Minibinder design against oxidized purine nucleoside triphosphate hydrolase

This site on an oxidized purine nucleoside triphosphate hydrolase from Eubacteriales posed a mixed chemical problem: aromatic and aliphatic side chains lay among charged ones, so a binder had to cover greasy surface while accommodating nearby charges. All structures and binding effects described here were computed, not measured.

Target sequence, possibly a single domain: MLREKLFTLCIITNENRVLLQLRKKPPFAGKWNAPGGKVEVNEDLYQACIREVYEETGIILISPNLVSIVDFENTDVLTRIYVFHAEEYSGVPIQYSEEGKLEWFPINNLDKHKTDFAIGLDWLINLANKKTNKVIEMVF

Starting minibinder: QSEKHITEEEMKRLFDARKNLSENPTEEARKELLDVMKEIAKKSGMDDIDFDPETLSNDEIDKLQFMLAMGGFSEDQLDAFLGQ

Computed backbone of the complex, before any changes:
């Protein structure tokens, strides 16, 4: 039986902008990525998403929507990423945190920032912004 | 498992090829990116991903790059990236 490691990643959008965080550490040091983190033992997935975003940005998500589940398997470990999309929240994002700087990016200009993002982030943002009513599952 | 996880040098090659294609959208730049992706896939044990580089759309290439980066990471690299 594989060990499981569960993570959240949240695409937070407002008025055609996405909230991203500048990574300080490898992999992708100096690249922008979405807020997220590890799901704790016995923690509800939606609560984990809300908790991680609050810890990293200071905002409180309202009704984040699960849009994708991405699985990676190796011989010993299943890694699963729960990708959420959130359009509603309360509070104002902090500008700087210990995790890294936060900034809003225009969604209509993602191509101009493609090399500034962690690999795959622009693809995930576009997936979330399609607002389909079913969860897209990907197994690699 | 493979001891051949994606290295910082290989990640840099992937980023450089992505940047070159973005700035110079030529067939040569596309082929270079796809060649780097194939090398990473083979090293990481993902060579069962069968794709025809001549027929892939740009959206499919972006999806595959995501797959290769995440699938090529060690457990420690995934923890560092996703555990923020």
């Amino acid at each position: 039986m594989l060990r499981e490691k569960l993570f959240t990643l949240c695409i937070i959008t407002n008025e055609n902008r996405v909230l991203l965080q500048l990574r300080k550490k490898p992999p992708f040091a100096g690249k922008w990525n979405a807020p997220g983190g590890k799901v704790e033992v016995n923690e509800d997935l939606y609560q984990a998403c809300i908790r991680e975003v609050y810890e990293e940005t200071g905002i409180i998500l309202i009704s984040p929507n699960l849009v994708s589940i991405v699985d990676f398997e190796n011989t010993d470990v299943l890694t699963r990423i729960y990708v959420f999309h959130a359009e509603e929240y309360s509070g104002v994002p902090i500008q700087y945190s210990e995790e890294g700087k936060l900034e809003w990016f225009p969604i209509n200009n993602l191509d101009k920032h493609k090399t500034d993002f962690a690999i795959g982030l622009d693809w995930l943002i576009n997936l979330a912004n399609k607002k389909t009513n079913k969860v897209i599952e990907m197994v690699f | 498992q493979s001891e051949k996880h994606i290295t910082e040098e290989e990640m840099k090659r992937l980023f450089d090829a992505r940047k070159n294609l973005s700035e110079n959208p030529t067939e040569e730049a596309r082929k270079e990116l796809l060649d780097v992706m194939k090398e990473i896939a083979k090293k990481s044990g993902m060579d069962d991903i069968d794709f025809d580089p001549e027929t892939l759309s740009n959206d499919e290439i972006d999806k595959l790059q995501f797959m290769l980066a995440m699938g090529g990471f060690s457990e420690d690299q995934l923890d560092a990236f996703l555990g923020q």

Each trial made one swap in the binder and was compared with the baseline, the best design up to that point.

1. Aspartate 62 to tryptophan. In binder helix 3, Asp62 formed a salt bridge with target Lys114, touched Trp123 and lay near the like-charged Asp122. Predicted affinity did not depart appreciably from the baseline. Trp62 packed against Lys114 alone, so the lost bridge and the relieved repulsion may have cancelled.

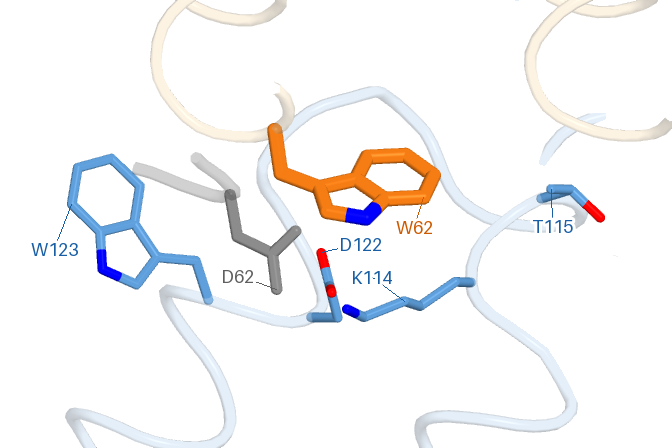
Aspartate 62 to tryptophan near target Lys114, Asp122 and Trp123, with the old side chain gray, the new one orange and target residues blue. Only one of the repeated predictions is pictured each time, with dashes for its possible hydrogen bonds; only those that persist from model to model count as bonds in the text.

2. Glutamine 1 to lysine. The binder's first residue had no steady target contact. The variant was modelled as no gain, no loss. Lys1 found no lasting partner either, which probably explains the indifference.

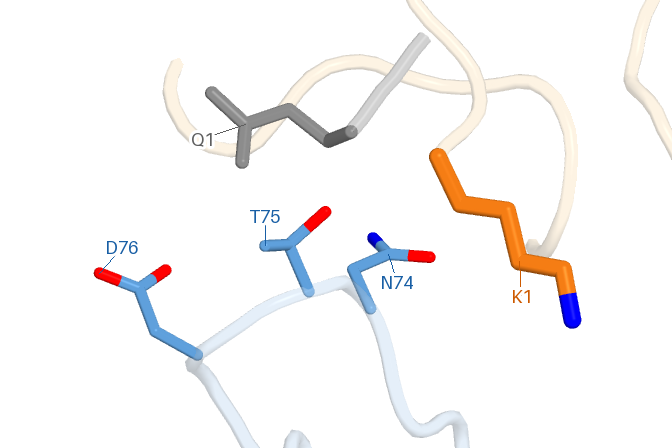
Glutamine 1 to lysine, with target Asn74, Thr75 and Asp76.

3. Leucine 82 to phenylalanine. Leu82, in helix 4, rested against target strand residues Phe7 and Ile81. For predicted binding, the swap was beneficial, and it entered the baseline. Phe82 kept both contacts and also reached target Leu9 and Gly37, suggesting that the ring filled hydrophobic space that leucine had left open.

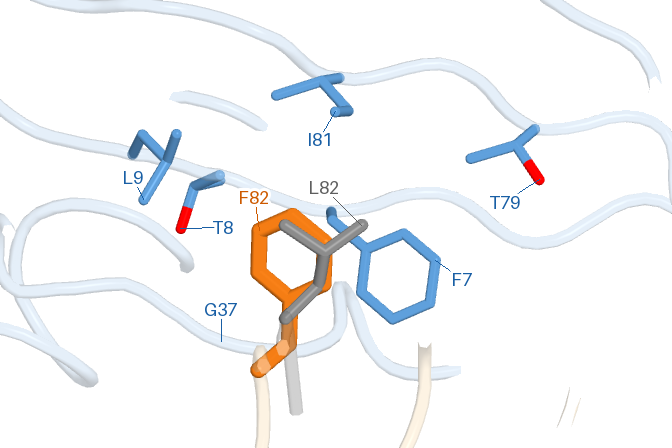
Leucine 82 to phenylalanine, with target Phe7, Leu9, Gly37 and Ile81.

4. Threonine 55 to arginine. Thr55 sat in a binder loop with no consistent target contact. Computed affinity stayed about level with the baseline. Arg55 also made none, and its charge was presumably too distant to matter.

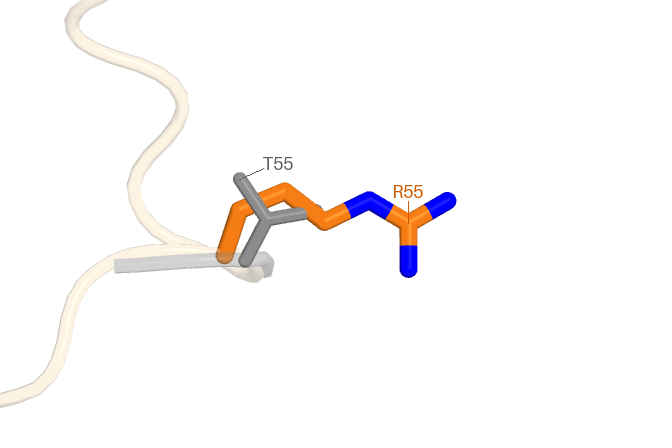
Threonine 55 to arginine, with no target residue close enough to draw.

5. Phenylalanine 81 to tryptophan. In helix 4, Phe81 packed against target Arg23, Pro27, Phe28 and Asn33, with a backbone hydrogen bond to Arg23. The variant brought neither a predicted gain nor a loss. Trp81 retained that bond and the packing on Pro27 and Phe28, which apparently sufficed.

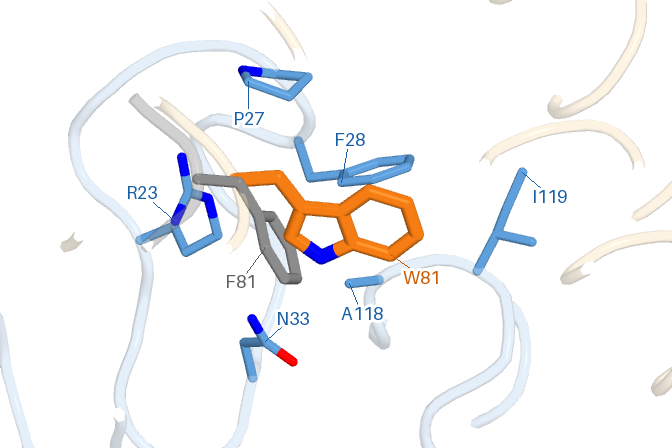
Phenylalanine 81 to tryptophan, with target Arg23, Pro27, Phe28 and Asn33.

6. Phenylalanine 81 to lysine. The same ring, lying against target Pro27 and Phe28 beside Arg23, was replaced again. For predicted binding, this was severely detrimental. The binder could not be placed reliably. Lysine probably failed where tryptophan was tolerated because it offered no ring and brought positive charge toward Arg23.

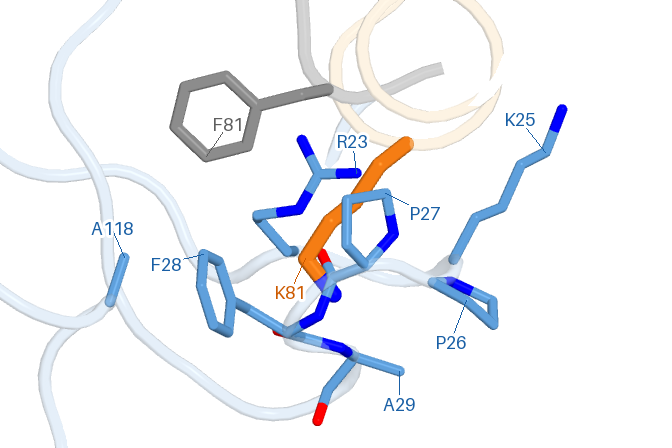
Phenylalanine 81 to lysine, laid onto the earlier design's pose, with target Arg23, Pro27 and Phe28.

7. Glutamate 75 to leucine. Glu75, in helix 4, formed salt bridges with target Arg3 and Lys5 and packed against Lys5 and Val77. Predicted affinity declined from the baseline. Leu75 preserved the packing but neither bridge, which pointed to the value of the negative charge.

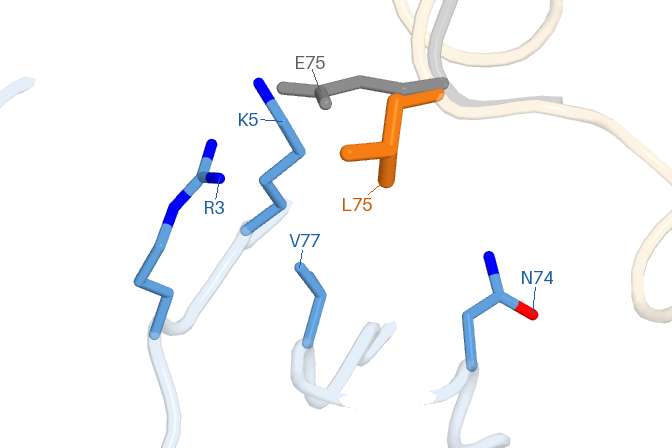
Glutamate 75 to leucine, with target Arg3, Lys5 and Val77.

8. Serine 22 to arginine. Ser22, in helix 1, only grazed target Lys114. The variant was predicted to bind worse and was dropped. Arg22 gained a salt bridge with target Asp122 but pressed its charge against Lys114. That repulsion, along with lost packing such as binder Phe15 on target Phe28, may have outweighed the bridge.

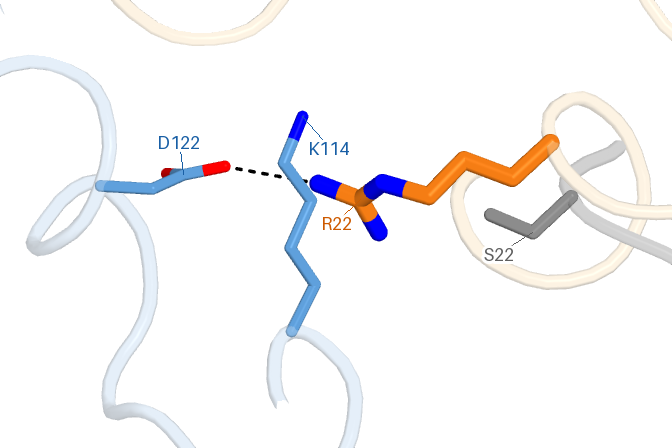
Serine 22 to arginine, with target Lys114 and Asp122.

9. Lysine 63 to isoleucine. From helix 3, Lys63 lay against target Trp123, Met138 and Phe140. In the model, the swap was detrimental to binding. Ile63 kept the two aromatic contacts but missed Met138, and binder Phe82 lost target Leu9. A shorter, branched chain may have fitted this surface less well despite being more hydrophobic.

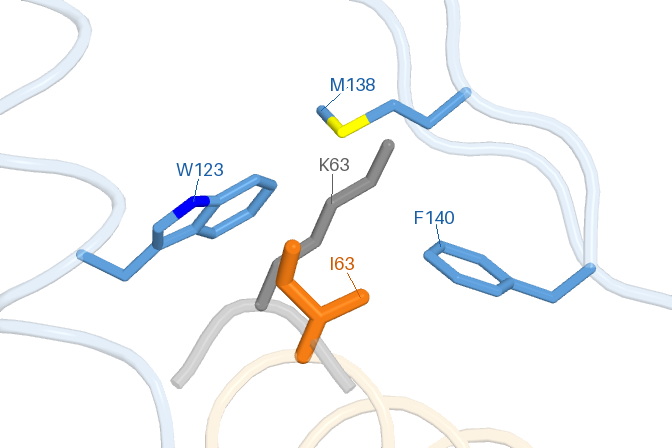
Lysine 63 to isoleucine, with target Trp123, Met138 and Phe140.

10. Glutamine 65 to asparagine. Gln65, in helix 3, just brushed target Ile119. Expected affinity was essentially that of the baseline. Asn65 made the same marginal contact, so shortening the amide side chain seemingly cost little.

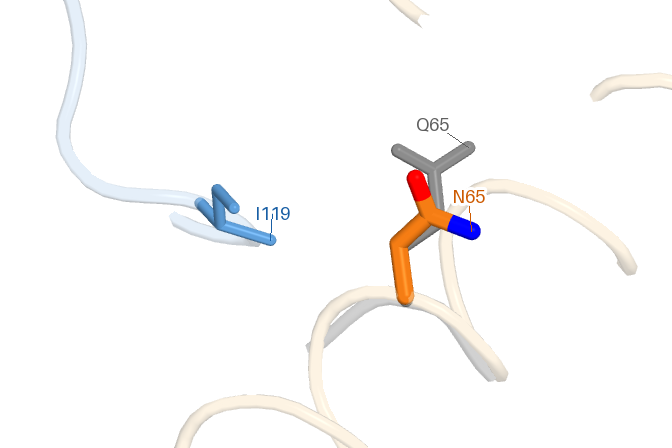
Glutamine 65 to asparagine, with target Ile119.

11. Arginine 18 to leucine. In helix 1, Arg18 packed against target Lys114, putting two positive charges close together. The variant was predicted to bind better and became the baseline. Leu18 kept the packing without the charge, and relief of repulsion was the likely benefit. Binder Gln65 also gained a hydrogen bond to Lys114, while binder Phe15 and Phe66 picked up target Thr115 and Phe72, respectively. Binder Lys19 lost target Thr115, and Lys63 lost Met138.

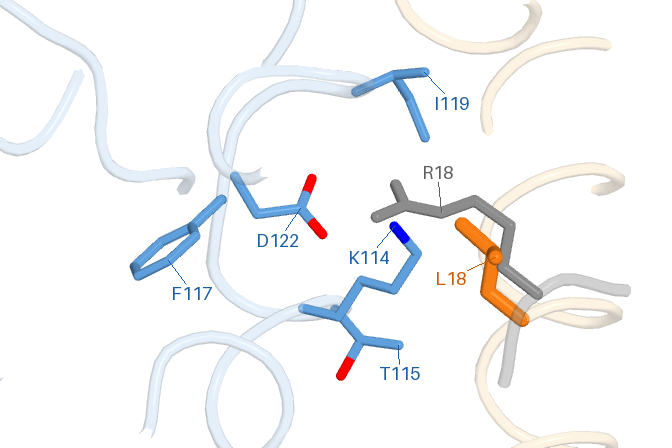
Arginine 18 to leucine, with target Lys114, Thr115, Ile119 and Asp122.

12. Phenylalanine 15 to aspartate. Phe15, in helix 1, covered target Phe28, Lys31, Thr115 and Ile119. For computed binding, the swap was detrimental. Asp15 formed a salt bridge with Lys31 but gave up the ring's packing, and binder Gln65 lost its bond to target Lys114. The ion pair apparently could not replace that broad nonpolar contact.

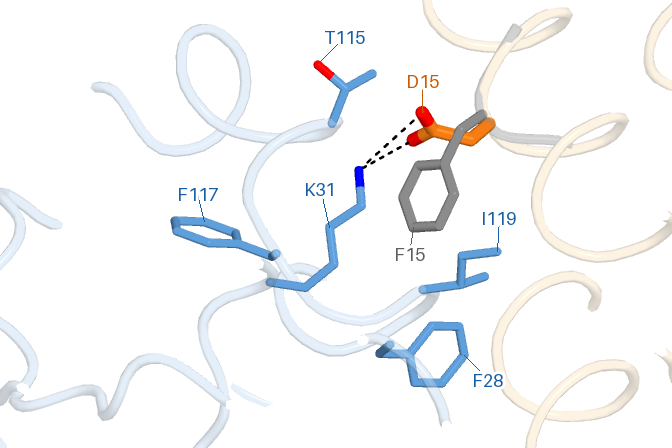
Phenylalanine 15 to aspartate, with target Phe28, Lys31, Thr115 and Ile119.

13. Lysine 63 to glycine. In this baseline, Lys63 leaned on target Trp123 and Phe140. Predicted affinity fell far below the baseline. Gly63 scarcely reached Trp123. Removing the side chain probably cost more packing than isoleucine had, and glycine may also have loosened the helix.

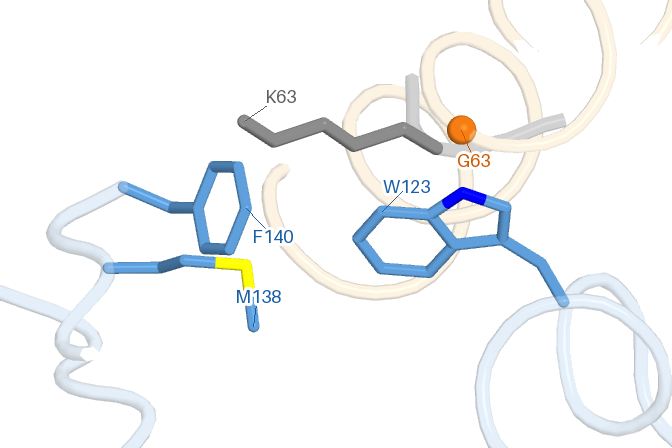
Lysine 63 to glycine, with target Trp123, Met138 and Phe140.

14. Leucine 78 to lysine. Leu78, in helix 4, nestled against target Phe7, Asn74 and Thr79. The variant was predicted to bind far worse and was dropped. No dependable binding arrangement emerged, plausibly because a charge was costly to bury against this uncharged patch.

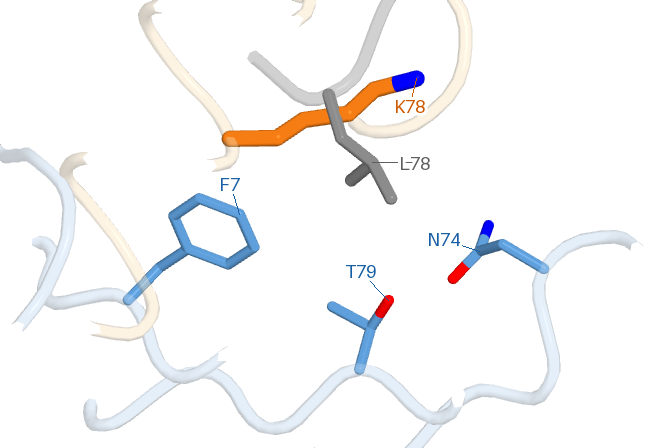
Leucine 78 to lysine, laid onto the earlier design's pose, with target Phe7, Asn74 and Thr79.

15. Glutamate 75 to alanine. Glu75 still paired with target Arg3 and Lys5 and touched Val77. For modelled binding, the swap was highly detrimental. The binder's placement became uncertain. Alanine lacked the charge, as leucine did, and was probably also too small to keep the packing that leucine had preserved.

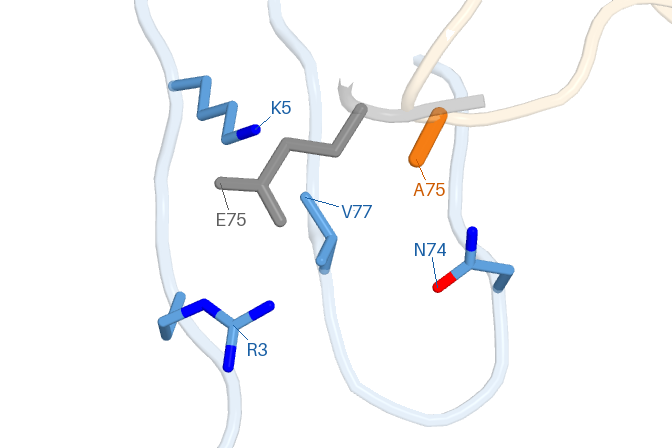
Glutamate 75 to alanine, with target Arg3, Lys5 and Val77.

16. Phenylalanine 15 to lysine. The Phe15 ring spanned target Phe28, Lys31, Thr115 and Ile119. Computed affinity declined sharply from the baseline. No trustworthy complex was obtained. Like aspartate, lysine removed the ring, but it would likely repel Lys31 where aspartate had paired with it.

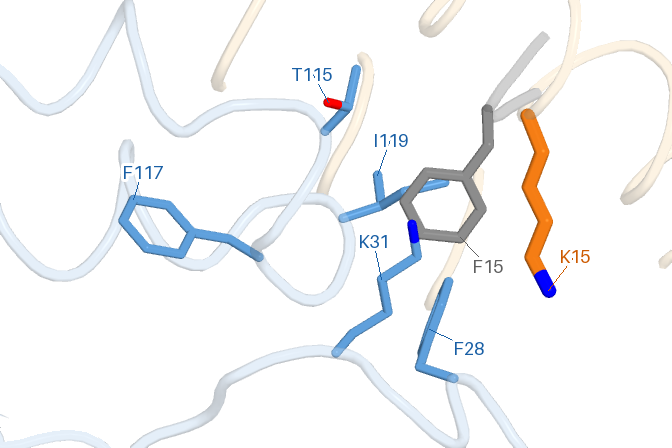
Phenylalanine 15 to lysine, with target Phe28, Lys31, Thr115 and Ile119.

17. Aspartate 79 to tryptophan. Asp79, in helix 4, formed a salt bridge with target Lys5. The variant was expected to bind much worse and was dropped. The model settled on no convincing position for the binder. The lost charge, the added bulk or both could have been responsible.

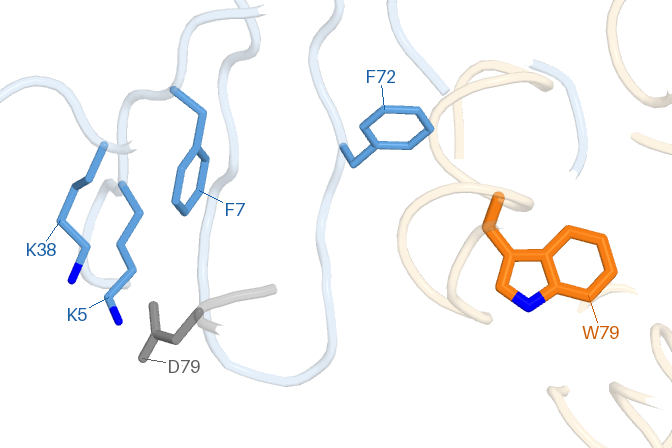
Aspartate 79 to tryptophan, laid onto the earlier design's pose, with target Lys5, Phe7, Lys38 and Phe72.

The best design carried two swaps, leucine 82 to phenylalanine and arginine 18 to leucine. It was predicted to bind far better than the start, with a confidently modelled interface.

Final sequence: QSEKHITEEEMKRLFDALKNLSENPTEEARKELLDVMKEIAKKSGMDDIDFDPETLSNDEIDKLQFMLAMGGFSEDQLDAFFGQ

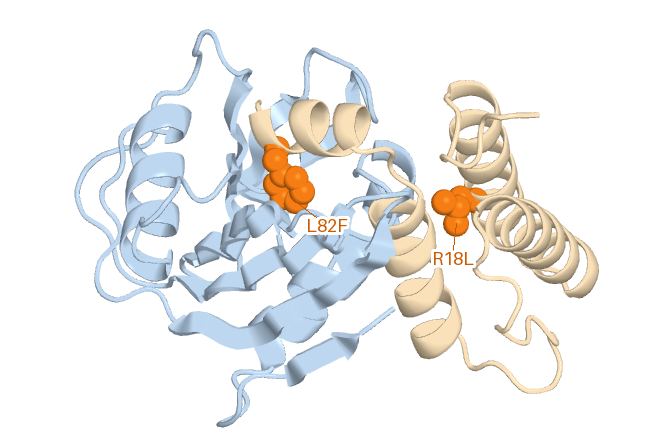
The whole final complex, with the target pale blue, the binder pale orange and side chains that differ from the start as orange spheres.

The predictions favored aromatic rings at three binder positions: 15 against target Phe28 and Ile119, 81 against Pro27 and Phe28, and 82 against Phe7 and Leu9. They also favored leucine over lysine at binder position 78, and lysine over shorter residues at 63, along target Trp123 and Phe140. Binder Phe66 packed extensively around target Phe72, Trp123 and Leu124, but was never varied.

For charge, the predictions favored acidic residues at binder positions 75 and 79, facing the target's Arg3 and Lys5 patch, and an uncharged leucine at 18 beside target Lys114. The swaps tried at binder positions 1, 55, 62 and 65 made little difference. The changes predicted to be worth avoiding were positive charge near target Lys114, charged replacements at binder positions 15, 78 and 81, glycine at 63, and nonpolar replacements for the two acids in helix 4.